User: My nanobody covers a patch of helices and loops on bacterial alkylmercury lyase. How does it sit on that surface?

Target: MIDQDLTQQAFTTILKHFVATGRAPHYGELANALEVGMEEAREVQRAAVEASPIASCWLAHDTDHIESYAPFSNVPTQYLISVDGTRKWYGQCGMESLAVRWLFPGQEVVVESRCLDCGESIRVRARDEEILEIEPETAVGYMPSPFAASRVGSAAFN

Starting nanobody: QVQLVESGGGLVQAGGSLRLSCTASGRTFSIIMMAWFRQAPGKERDRVSAISFDGEYTWYHDSVKGRFTISRDNAKNTVYLQMNSLKPEDTAVYYCAAPDLWLIIRGGPSYYWGQGTQVTVSS

Model: Numbering runs sequentially along each chain. The binder's CDR1 lies against target helix residues including F11, W102 and L103, while CDR2 reaches target T12, K16 and P105. CDR3 covers the target's A51 to I54 stretch, A70, P71 and the helix around A99. Binder framework residue R47 forms salt bridges with target D128 and E129. Both chains have a W102. All structures and binding effects here are computed, and none has been tested experimentally.

User: What does F29H+Y111W do to the binder?

Model: Binder F29 rests against target T7, Q8, F11 and A51, with a backbone hydrogen bond to Q8, and binder Y111 touches target W102 and E129. Predicted binding is weaker than for the start, which remains the running best. In a shifted pose, H29 keeps only target Q8, W111 keeps only target W102, and binder M33 loses its contact. Reduced packing probably explains this, though either mutation could be responsible.

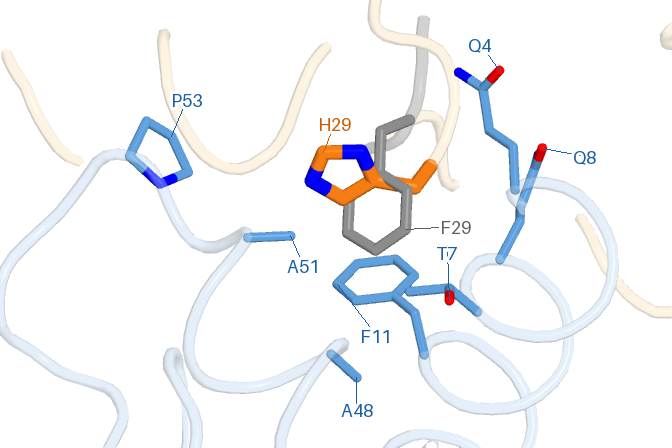
F29H near target Q8, F11 and A51, with the old side chain gray, the new one orange and target residues blue. The close-ups each come from a single predicted structure, whose polar contacts are dashed; some don't hold up in repeat predictions, and the text doesn't count them.

User: What about D54E?

Model: Binder D54, in CDR2, forms a salt bridge with target K16. The design underperforms in silico. Glutamate keeps the bridge and also packs against K16, while binder F37 gains contact with target E129, so the contacts do not explain the loss.

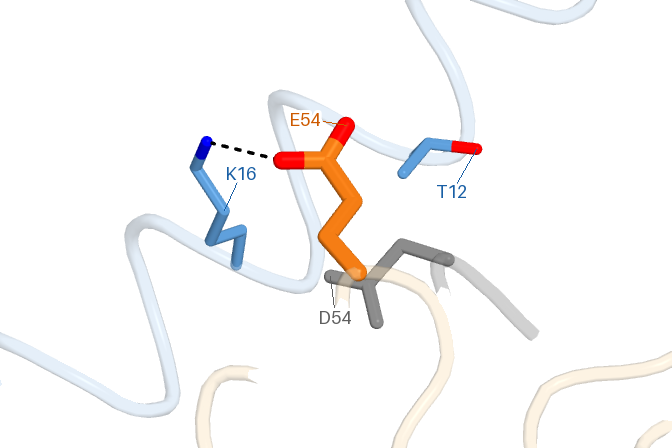
D54E beside target T12 and K16.

User: And Y57L+L101F?

Model: Binder Y57 in CDR2 touches target P105, and binder L101 in CDR3 touches target P71. Predicted binding is about unchanged, so neither mutation is kept. L57 meets target F104 and P105, and F101 spreads over target I54, A70, P71 and A99. However, the pose moves: binder W102 loses target S52 and P53, and binder I104 loses target W102. The gains and losses may cancel.

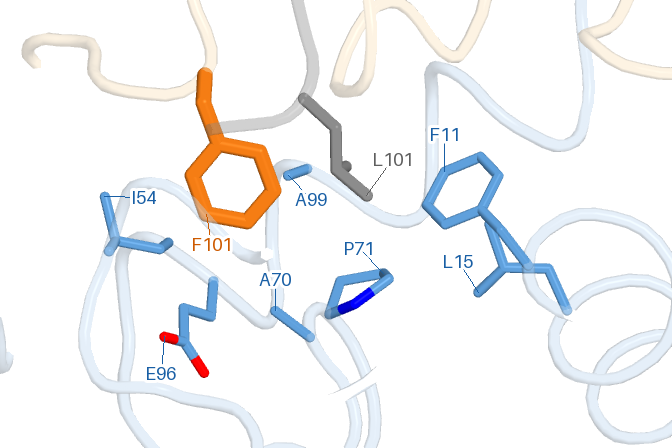
L101F among target I54, A70, P71 and A99.

User: How does Y57M+G108V fare?

Model: Binder Y57 lies on target P105, while G108 in CDR3 has no lasting contact. This design is expected to be a weaker binder. M57 touches target F104 and P105, and V108 finds no stable partner. The contacts give no clear reason, though valine might restrict a loop shape that glycine allows.

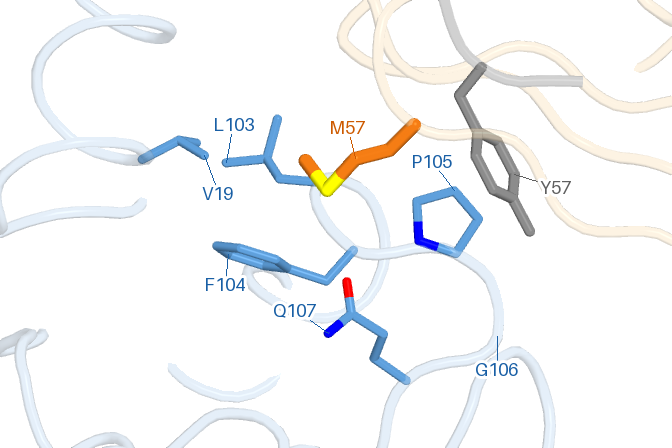
Y57M near target F104 and P105.

User: What happens with Y57D+Y111N?

Model: These replace the binder tyrosines at target P105 and at target W102 and E129, respectively. Predicted binding is weaker, and no reliable pose emerges. Small polar side chains may be poor substitutes for rings lying against proline and tryptophan, but the two effects cannot be separated.

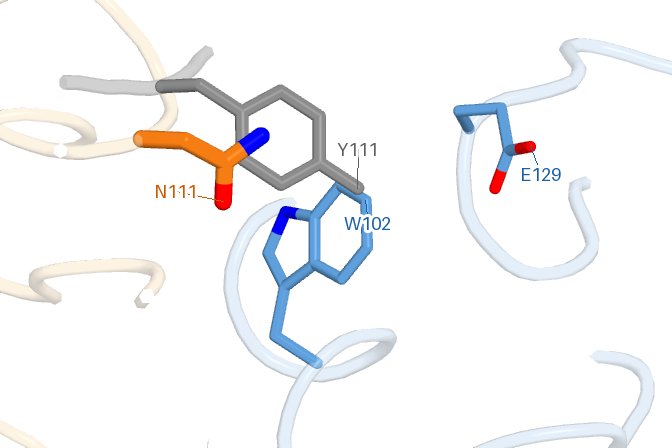
Y111N with target W102 and E129.

User: And Y57L alone?

Model: This removes the binder's ring at target P105. The design performs about like the running best in silico and is not kept. Leucine touches target F104 and P105, suggesting that a ring is not essential here. Since Y57L+L101F fares similarly, L101F seems to add little.

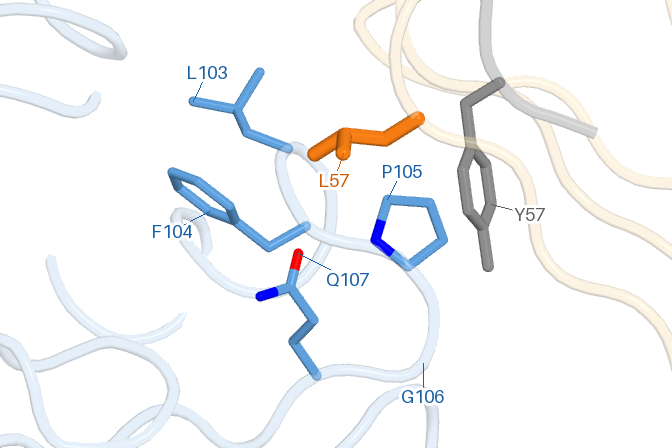
Y57L beside target F104, P105 and G106.

User: What about W102L+G107F?

Model: Binder W102, in CDR3, nestles against target F11, A51, S52, P53 and I54, while binder G107 has no consistent partner. The design underperforms in silico, and its placement is too uncertain to read contacts. Leucine probably cannot span the surface that tryptophan covers, although replacing the glycine could also matter.

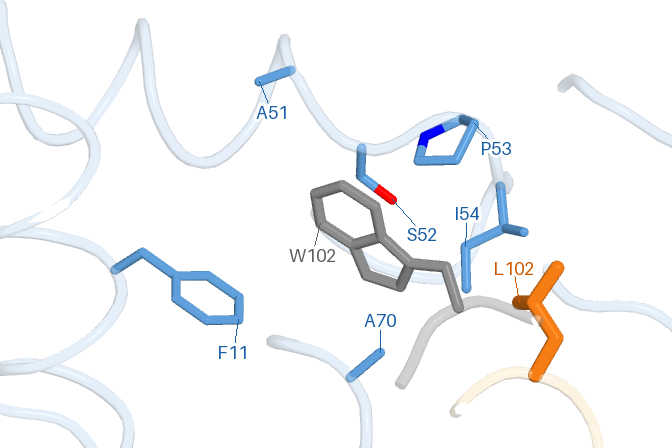
W102L laid onto the earlier design's pose, near target F11, P53 and I54.

User: What does W102I do by itself?

Model: It replaces the same binder tryptophan between target F11 and the A51 to I54 stretch. Predicted binding is far weaker, with no dependable pose. As the only mutation, it marks this position as a likely anchor, where being hydrophobic is apparently not enough without the broad, flat ring.

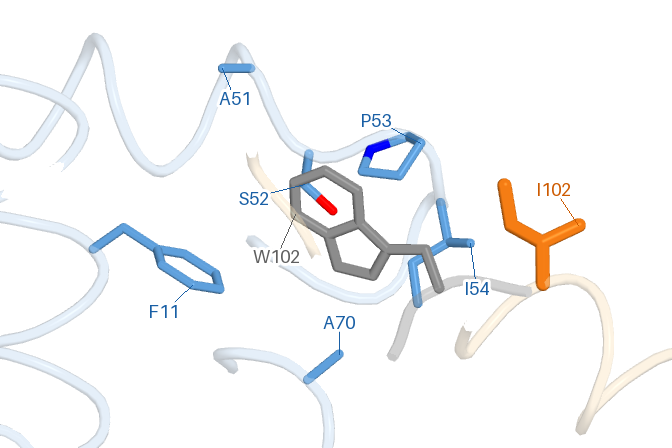
W102I with target F11, A51, P53 and I54.

User: And F29S+Y111N?

Model: Binder F29 covers target T7, Q8, F11 and A51, and binder Y111 meets target W102 and E129. The design is expected to be a much weaker binder. Its position on the target is unresolved. Losing both rings plausibly removes packing from separate parts of the interface at once.

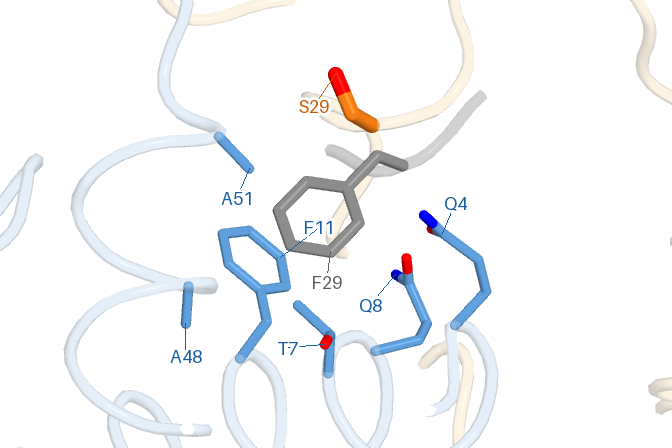
F29S near target T7, Q8, F11 and A51.

User: How about Y57H+Y111W?

Model: Binder Y57 contacts target P105, and binder Y111 contacts target W102 and E129. This pair underperforms by a wide margin in silico, and there is no trustworthy pose to explain why. Y111W also appears in F29H+Y111W, so its bulk may be unwelcome, but neither design isolates it.

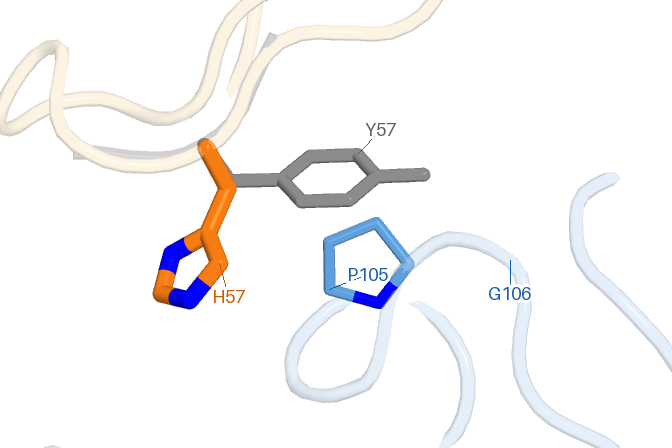
Y57H laid onto the earlier design's pose, beside target P105 and G106.

User: What comes of F29Y+P99D?

Model: Binder F29 sits on the target patch around Q8 and F11, and P99 in CDR3 lies against target W102. Predicted binding is weaker. As the pose shifts, Y29 hydrogen bonds to the backbone of target A51, while D99 only grazes target F147. Binder W102 gains target A70, but binder M33 and Y111 both leave target W102, and binder R47 loses its bridge to target D128. A charge beside the target's tryptophan may be the trouble, though F29Y could contribute.

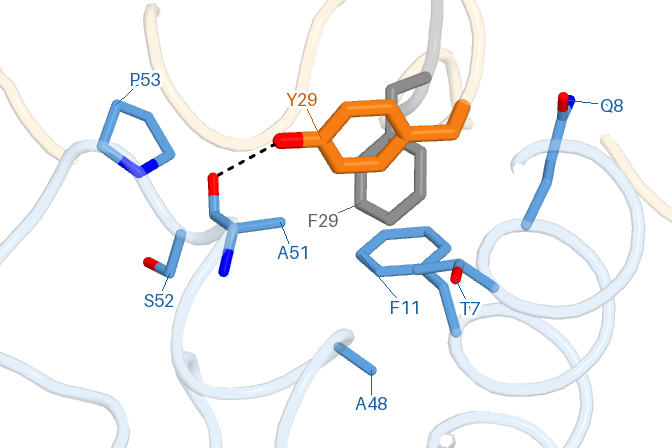
F29Y near target Q8, F11 and A51.

User: What about S30G?

Model: Binder S30, in CDR1, only brushes target F11. The design outperforms the start in silico and becomes the running best. G30 has the same marginal contact, so contacts do not explain the gain. Glycine might let the loop adopt a more comfortable backbone shape.

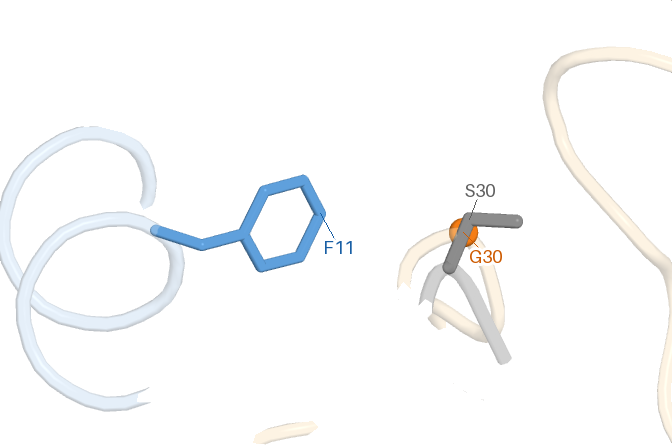
S30G beside target F11.

User: On that background, what does F29L+S52N do?

Model: Binder F29 now touches target T7, Q8, F11, A48 and A51, while binder S52 in CDR2 skims target L103 and P105. Predicted binding is stronger, and both mutations join the running best. L29 retains target Q8, F11 and A51, and N52 packs against target L103 and hydrogen bonds to its backbone. The pose shifts, parting binder L101, W102 and R106 from target P71, S52 and I54, respectively. The new bond may outweigh those losses, but neither mutation can take sole credit.

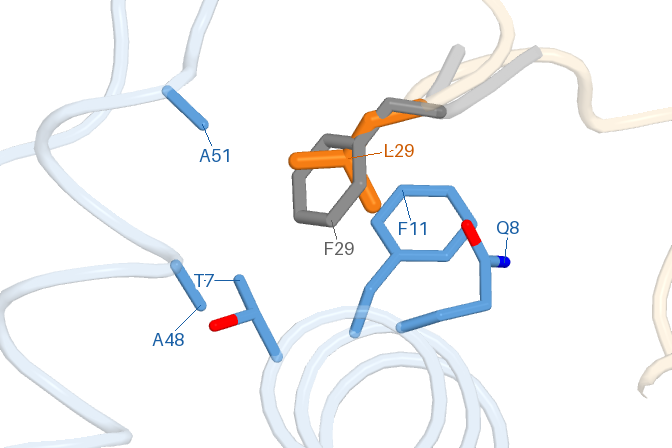
F29L among target Q8, F11 and A51.

User: And G30W+Y57W?

Model: Binder G30 hardly reaches target F11, and binder Y57 lies on target F104 and P105. Predicted binding is far weaker than for the running best. W30 contacts target F11, A51 and P53, while W57 keeps only target P105. In the altered pose, binder L29 loses target A51, and binder N52 loses both its packing and its bond to target L103. The added bulk probably pushes the binder off useful contacts.

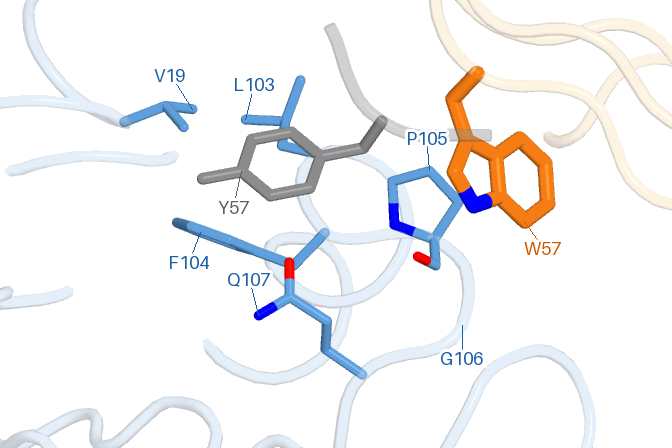
Y57W near target L103, F104 and P105.

User: How does P99I+R106L fare?

Model: Binder P99 touches target W102, and binder R106 currently has no stable contact. This design is expected to be a stronger binder and becomes the running best. I99 stays on target W102, and L106 reaches target I54. The pose adjusts, giving binder L29 a backbone hydrogen bond to target Q8 and bringing binder F53 and L101 onto target V19 and P71, respectively. Aliphatic side chains plausibly suit these nonpolar partners, though the credit belongs to the pair.

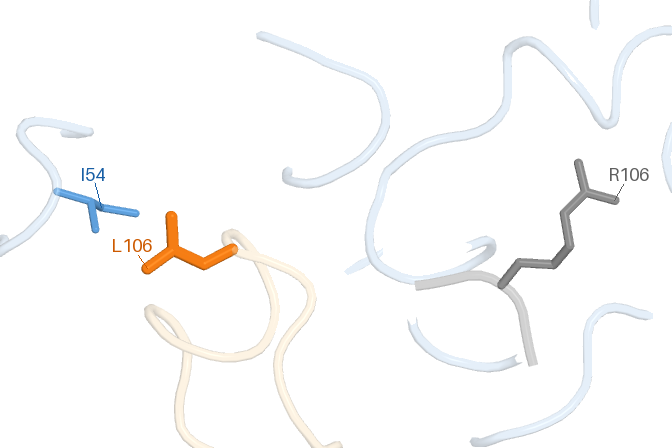
R106L beside target I54, with the old binder laid onto the new pose.

User: What about Y57V+W102M?

Model: Binder Y57 now touches target F104, and binder W102 covers target F11, S52, P53, I54 and C57. The design underperforms the running best in silico. V57 meets target F104 and P105, but M102 holds only target P53 and I54. That shrunken coverage is the likely cause, in line with W102I, although Y57V may contribute.

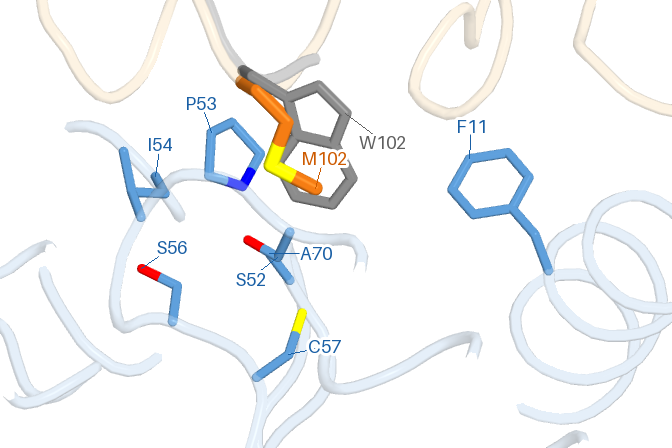
W102M among target F11, P53, I54 and C57.

User: And M33W?

Model: Binder M33, in CDR1, rests on target W102. Predicted binding is much weaker. W33 touches target W102 and P105, and new salt bridges link binder R47 to target E129 and binder E56 to target K16. Yet binder L29 and N52 lose their hydrogen bonds, and binder A50 leaves target P105. The larger ring seems to disturb the surrounding fit more than the additions can repay.

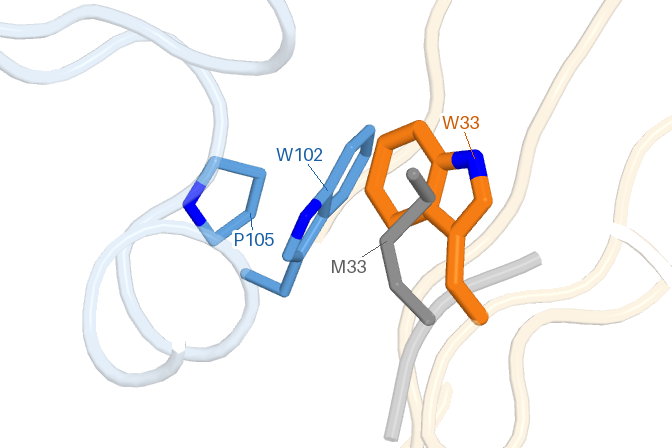
M33W with target W102 and P105.

User: What does I104S do?

Model: Binder I104, in CDR3, lies against target A99 and W102. Predicted binding is essentially the same, and the running best keeps isoleucine. Serine only brushes target M95, A99 and W102, suggesting that packing from this position contributes little.

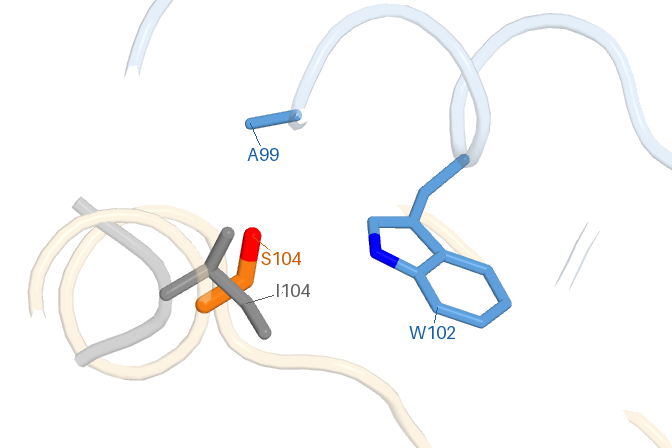
I104S near target A99 and W102.

User: Which design is best overall?

Model: The one carrying F29L+S30G+S52N+P99I+R106L. It is expected to be a far stronger binder than the start, and its interface is modeled with confidence.

Final sequence: QVQLVESGGGLVQAGGSLRLSCTASGRTLGIIMMAWFRQAPGKERDRVSAINFDGEYTWYHDSVKGRFTISRDNAKNTVYLQMNSLKPEDTAVYYCAAIDLWLIILGGPSYYWGQGTQVTVSS

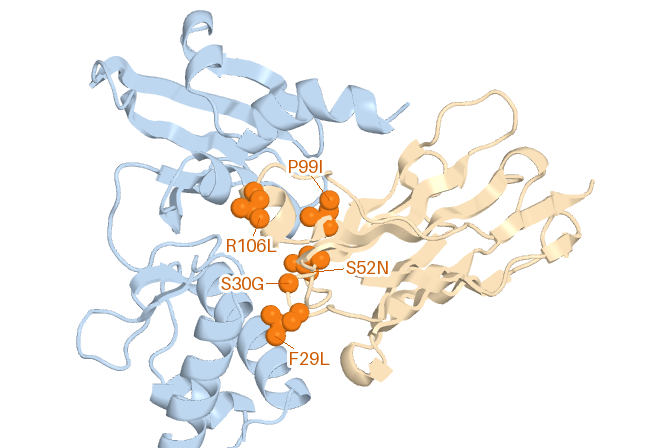
The whole final complex, with the target pale blue, the binder pale orange and side chains that differ from the start as orange spheres.

User: What does this target want from a binder?

Model: The predictions favor a mostly hydrophobic face anchored by tryptophan at binder position 102, against target F11 and the loop around P53. They favor glycine at binder 30, leucine at 29 together with an asparagine at 52 that bonds to the backbone of target L103, and isoleucine at 99 together with leucine at 106, facing target W102 and I54. They also favor keeping binder M33, D54 and probably Y111. Binder position 57 tolerates leucine, and 104 tolerates serine.

The predictions argue against shrinking binder W102 or putting tryptophan at binder 33. Less certainly, because these come in pairs, they disfavor small polar residues at binder 29 and 111, aspartate at 99, and tryptophan at 30, 57 or 111. Extra contacts appear to help little when they displace the hydrogen bonds and packing around them.